# Substitutions in a minibinder against a phage protein

How does a small helical protein hold a surface that is partly oily and partly acidic? The site on this phage protein posed that problem, with methionines, valines and aromatic rings lying among aspartates and glutamates. Nonpolar groups gain from being covered, whereas carboxylates are costly to bury without a polar partner.

Target sequence: MRVYIAGPMSGIPGFNRSEFHSAATLLSGDGHVVLNPAILPDGLEQREYMDICCAMIRCADGVYMLDGWENSAGARAENALAEKLGMVVMYQGDQFS

Starting binder, 82 residues: SAEERAIEARLRAAIRARDFDAAEDLLAELIERSRPVERVRIAKKYFAVILFLNPTPEPLERYRREVPALRRQLRRYRRRAR

All structures and effects on binding described here came from prediction, and none was measured. Each variant was built on the best design so far, called the template, and compared with it.

In the starting model, the binder's helix 3 laid Val49, Leu51 and Phe52 against the target's nonpolar strand residues and nearby loops. Helix 1 met target Phe96, and helix 4 ran past target Asp61, Met87 and Val88.

## R12Q

With R12Q engineered into the binder, the target was predicted to find it a far looser partner. Arg12, in helix 1, had rested against the ring of target Phe96, and with glutamine the binder could no longer be placed reliably. Arginine can offer a ring both a long aliphatic stem and a flat cation, so the shorter, neutral glutamine may have been a poor substitute on either count. The substitution was dropped.

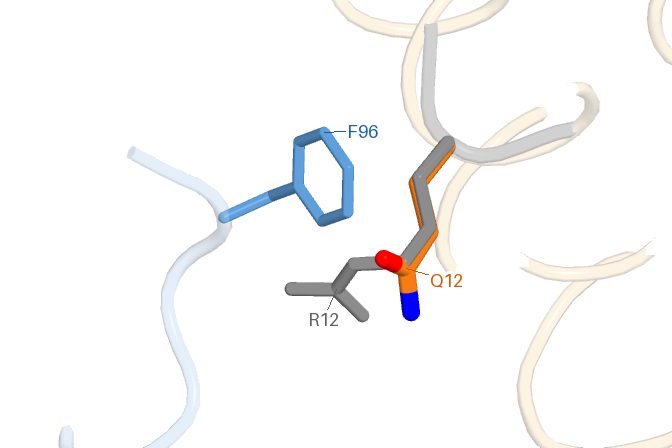
R12Q near target Phe96, overlaid on the template's pose, with the old side chain gray, the new one orange and target residues blue. Throughout, dashed lines are the polar contacts of just the one model drawn; some don't hold up in repeat predictions, and the text doesn't count them.

## L53A

For L53A, the predicted outcome was a gain of affinity. Neither leucine nor alanine at this helix 3 position kept up any contact with the target, although binder Leu60 now reached target Met1. Removing bulk may have let the helices settle differently, but that explanation is indirect. This variant became the template.

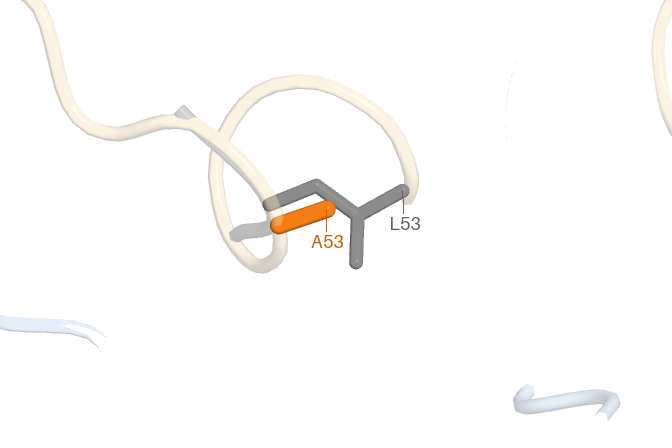
L53A, with no target residue close enough to draw.

## I15L

The I15L variant was computed to bind about as strongly as the template. Leucine lay against target Phe96 from helix 1, as isoleucine had, while neighboring binder Arg16 lost touch with that ring. The two isomers apparently gave similar nonpolar cover, and Ile15 stayed.

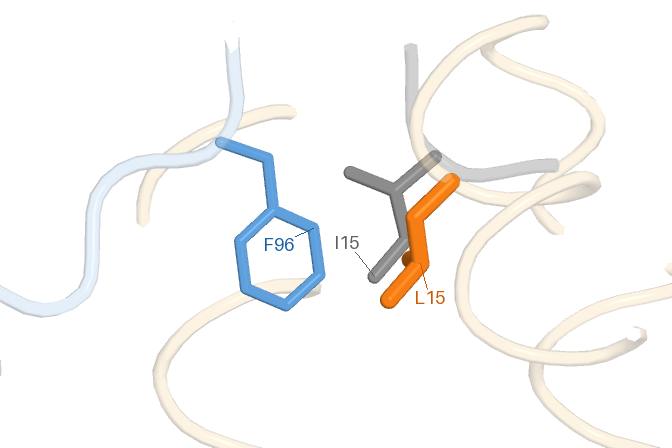
I15L beside target Phe96.

## Y63R

Y63R probably left the binder holding the target far less tightly, according to the prediction. Tyr63, in helix 4, had hydrogen-bonded to the backbone of target Met87 and leaned on Met87 and Val88. With arginine, no dependable complex emerged. A flexible, charged side chain was presumably a poor replacement for a ring on this nonpolar patch, and tyrosine was kept.

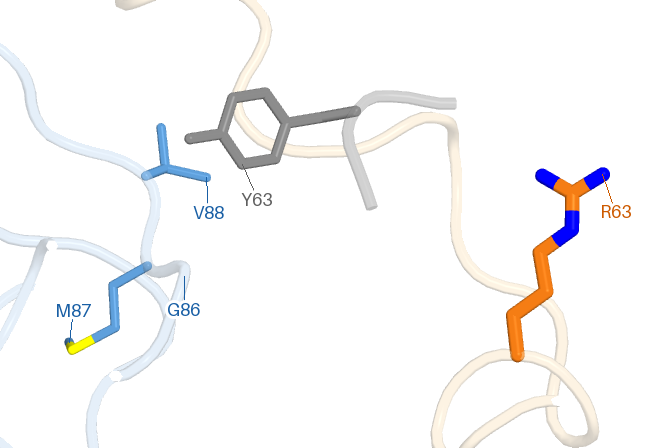
Y63R overlaid on the template's pose, near target Gly86, Met87 and Val88.

## R12E, A48E and F52R

The modelled grip of the variant carrying R12E, A48E and F52R loosened greatly. In the template, Arg12 had touched target Phe96 and Ala48 had touched target Met90. Binder Phe52 had nestled among target Met1, Val3, Leu27, Tyr64, Val88 and Met90, with a backbone hydrogen bond to His32.

The variant had no convincing binding position. Putting charges into two nonpolar contacts and reversing another was likely costly, but the blame could not be divided among the substitutions. All were discarded.

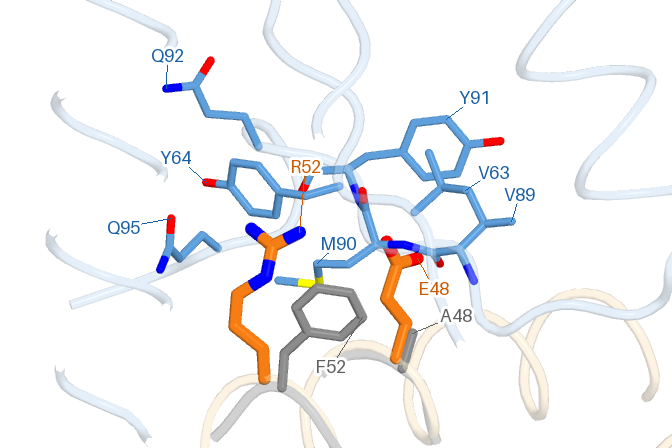
F52R and A48E overlaid on the template's pose, with target Val63, Tyr64, Val89, Met90, Tyr91, Gln92 and Gln95.

## I15Y

Given I15Y, the target was expected to find the binder an essentially unchanged partner. Tyrosine took over the contact with target Phe96, while binder Arg16 came off that ring and binder Tyr63 stopped leaning on target Met87. Position 15 seemed to have room for an aromatic group without benefiting from it, so the template stood.

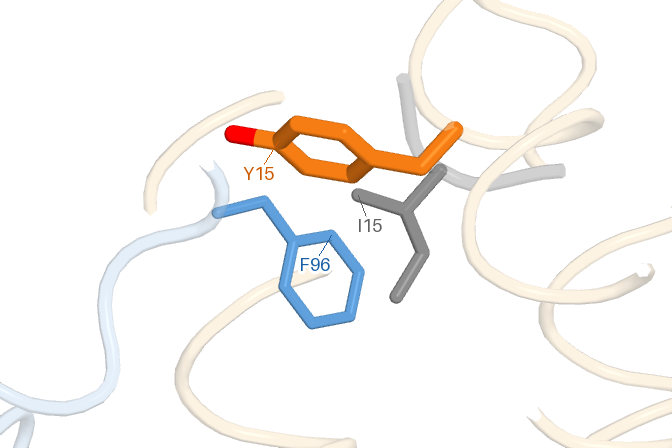
I15Y beside target Phe96.

## K44Y

For K44Y, the prediction was a large loss of affinity. Lys44, in helix 3, had formed a salt bridge with target Glu83, and the tyrosine variant could not be docked with any certainty. Replacing the cation with a bulky neutral ring plausibly left that carboxylate without a good partner. Lysine remained.

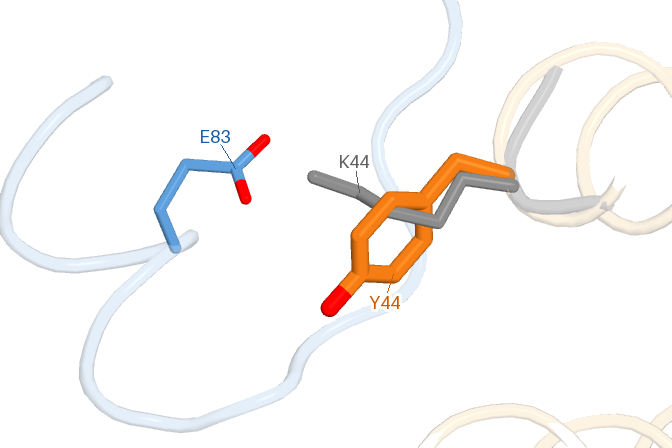
K44Y overlaid on the template's pose, near target Glu83.

## A48K

Evaluated next, A48K was predicted to bind much more weakly than the template. The methyl group of Ala48, in helix 3, had sat against target Met90, and lysine left the complex without a well-defined arrangement. Its length, its charge or both may have been unwelcome so near the target's strand. Alanine was retained.

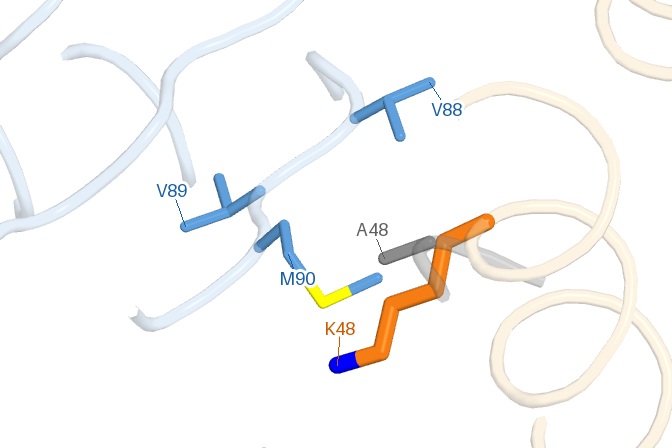
A48K with target Val88, Val89 and Met90.

## V49I

V49I probably left the binder holding the target more tightly, by the modelling. From helix 3, isoleucine touched target Met90 and Phe96, just as valine had. It keeps valine's branch at the beta carbon and adds one carbon, which may have filled the space between those partners better. Ile49 joined Ala53 in the template.

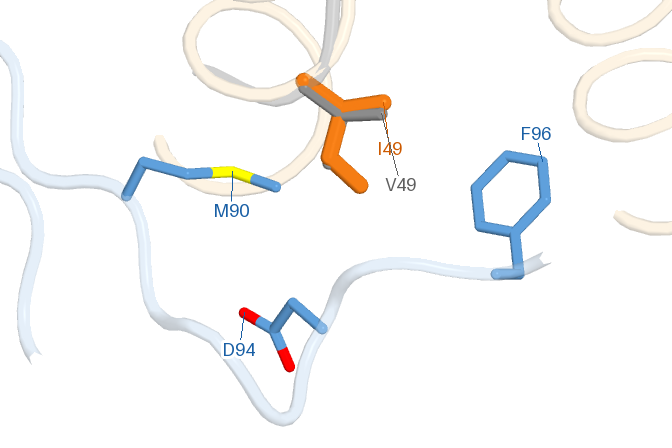
V49I with target Met90, Asp94 and Phe96.

## I49M

The predicted grip of the I49M variant loosened. Methionine still touched target Met90 but missed Phe96. Elsewhere, binder Arg12 lost target Phe96, Ala48 lost target Met90, and Leu60 lost target Met1. A flexible, unbranched chain seemed to support the surrounding interface less well than compact isoleucine, which stayed.

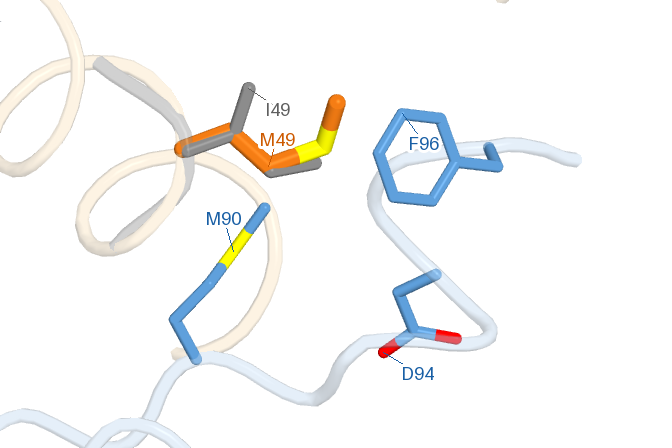
I49M with target Met90, Asp94 and Phe96.

## A48V

With A48V built in, the target was predicted to find the binder a much looser partner. Alanine's contact with target Met90 gave way to a model with no trustworthy placement. Valine is uncharged, so this result, taken with A48K, pointed to a shortage of room at position 48. Valine's weaker preference for helices may also have counted, and it was not kept.

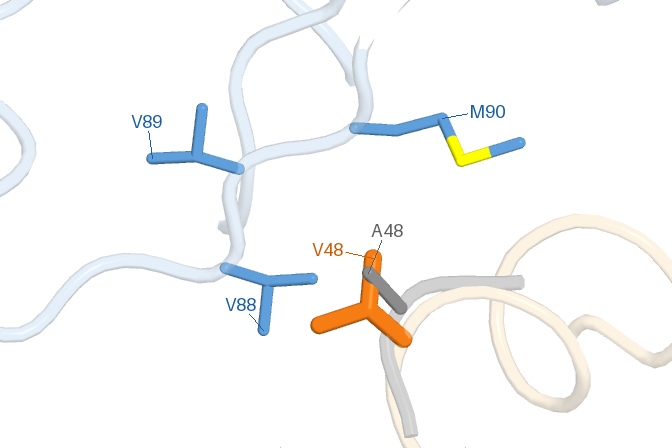
A48V with target Val88, Val89 and Met90.

## K45R, I49V and R78L

For K45R, I49V and R78L together, the computed outcome was a loss of affinity. Lys45, in helix 3, had touched target Asp94, and arginine added a salt bridge to it. Val49 kept target Met90 and Phe96, and binder Tyr46 newly reached Phe96. Position 78, in helix 4, had no lasting target contact with either residue.

The added contacts did not account for the decline. Undoing the earlier V49I gain was a plausible cause, though it was not isolated here. The template was unchanged.

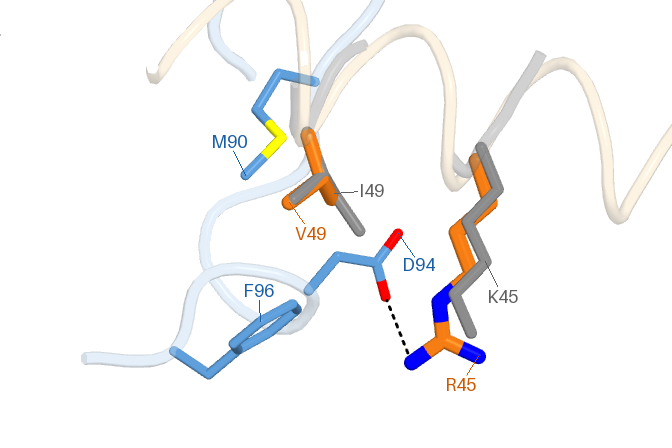
I49V and K45R with target Met90, Asp94 and Phe96.

## R16G, K45R and I49L

The variant combining R16G, K45R and I49L was modelled as binding more weakly than the template. Arg45 again paired with target Asp94, but Gly16 gave up arginine's contact with target Phe96, and Leu49 reached only target Met90. Thinner cover of Phe96 could explain the result, as could glycine destabilizing helix 1. None of these substitutions was carried forward.

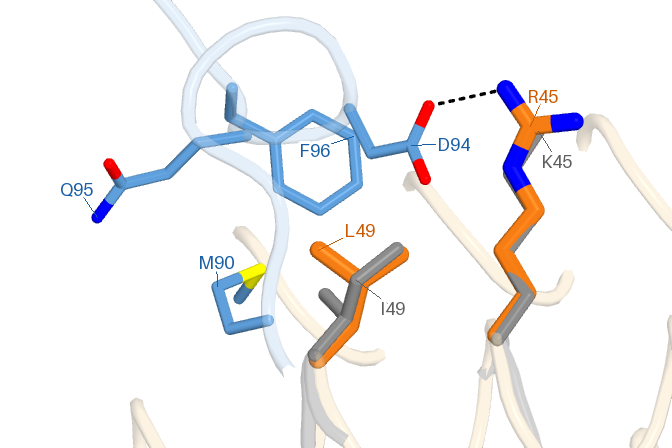
I49L and K45R with target Met90, Asp94, Gln95 and Phe96.

## Y63N

Y63N probably left the binder attached far less tightly, as computed. The template's tyrosine had hydrogen-bonded to the backbone of target Met87 and lain against Val88, whereas the asparagine variant found no credible binding position. Asparagine can form hydrogen bonds, but it is short and polar. Like Y63R, it suggested that the ring's nonpolar surface mattered, and Tyr63 stayed.

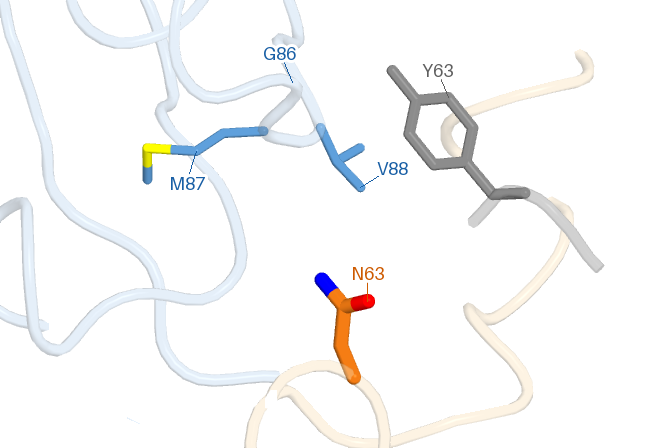
Y63N overlaid on the template's pose, near target Gly86, Met87 and Val88.

## P59L

The expected grip of the P59L variant tightened. Position 59, early in helix 4, made no persistent contact with the target before or after, so contacts did not explain the gain. Leucine may have favored a helix geometry that better presented binder Leu60, Tyr63 and Arg64. It entered the template.

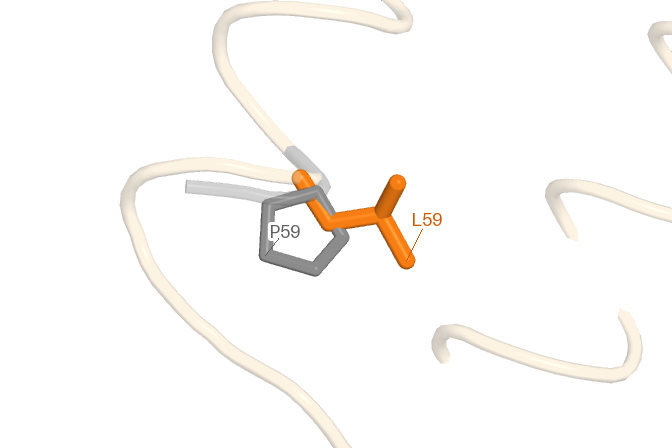
P59L, with no target residue close enough to draw.

## R5A, Y63F and A81L

With R5A, Y63F and A81L installed, the target was predicted to find the binder a tighter partner. Position 5 in helix 1 and position 81 in helix 4 had no regular target contact in either design. Phe63 lost the hydrogen bond to the backbone of target Met87 but still covered Met87 and Val88.

The hydroxyl therefore appeared dispensable in this setting, consistent with the ring being what arginine and asparagine had lacked. No single substitution could be credited, and all were carried forward.

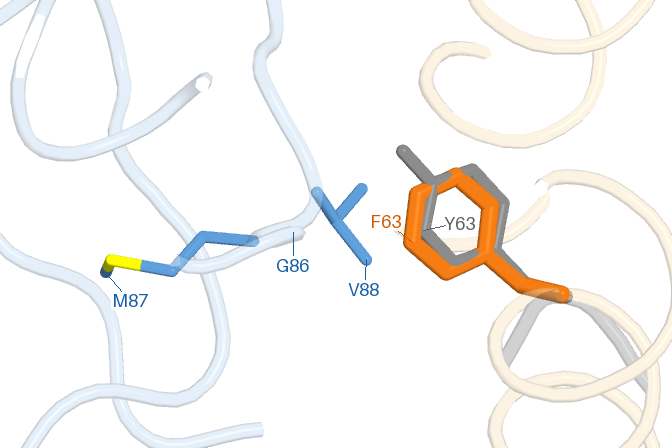
Y63F with target Gly86, Met87 and Val88.

## K45R

For K45R alone, the prediction was no real change in affinity. Lys45 had only grazed target Asp94, while arginine lay against it and formed a salt bridge. Such a pair can cost about as much in lost hydration and mobility as it returns. The result also made K45R a less likely cause of the earlier combined losses. Lysine stayed.

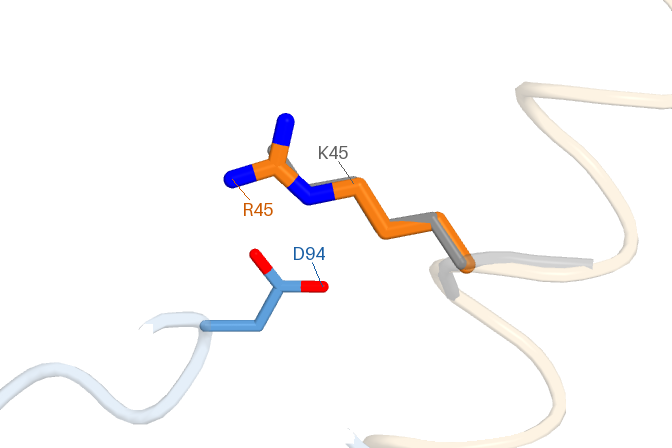
K45R beside target Asp94.

## K45Y

On evaluation, K45Y was predicted to bind more weakly than the template. Tyrosine made fuller contact with target Asp94 than lysine had, but it brought no positive charge. Since lysine and arginine performed alike, a cation seemed to suit this acidic neighbor better than a ring did. The substitution was set aside.

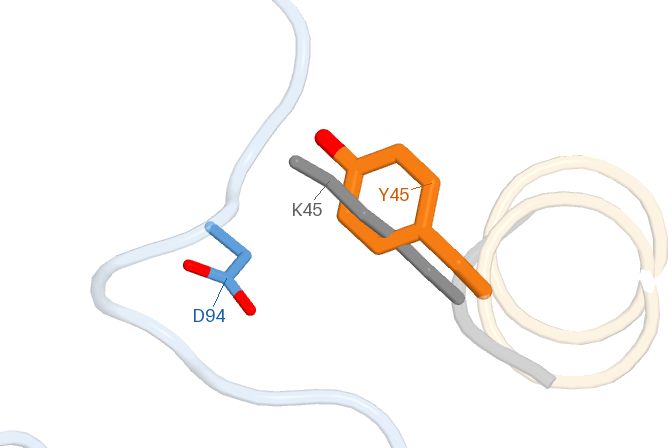
K45Y beside target Asp94.

## The final design

The best design carried R5A, V49I, L53A, P59L, Y63F and A81L. It was predicted to bind far better than the starting binder, with a confidently modelled interface.

Final sequence: SAEEAAIEARLRAAIRARDFDAAEDLLAELIERSRPVERVRIAKKYFAIILFANPTPELLERFRREVPALRRQLRRYRRRLR

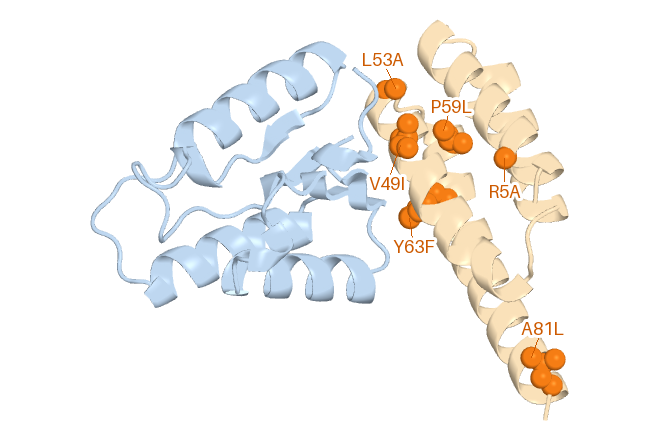
The whole final complex, with the target pale blue, the binder pale orange and side chains that differ from the start shown as orange spheres.

## What this target wants from a binder

The predictions favored a closely fitted nonpolar center. Binder Phe52 made the broadest contact, supported by Leu51 on target Met1 and Val88, although neither was varied alone. Position 48 favored tiny alanine against target Met90, and position 49 favored isoleucine spanning Met90 and Phe96. Position 63 favored an aromatic ring over target Met87 and Val88, apparently without needing a hydroxyl. Around target Phe96, Arg12 was worth keeping, while position 15 accepted isoleucine, leucine or tyrosine.

The target's acids were best met with cations. Binder Lys44 paired with Glu83, and either lysine or arginine served at position 45 near Asp94. The final model also paired binder Arg64 with Asp61 and Arg71 with Glu83, though those positions went untested. Away from the contact surface, Ala53 and Leu59 each improved predicted binding.

The predictions argued against enlarging position 48, putting methionine at 49, replacing the ring at 63 with a polar or charged side chain, shortening Arg12 to glutamine, and trading the lysines at 44 or 45 for tyrosine.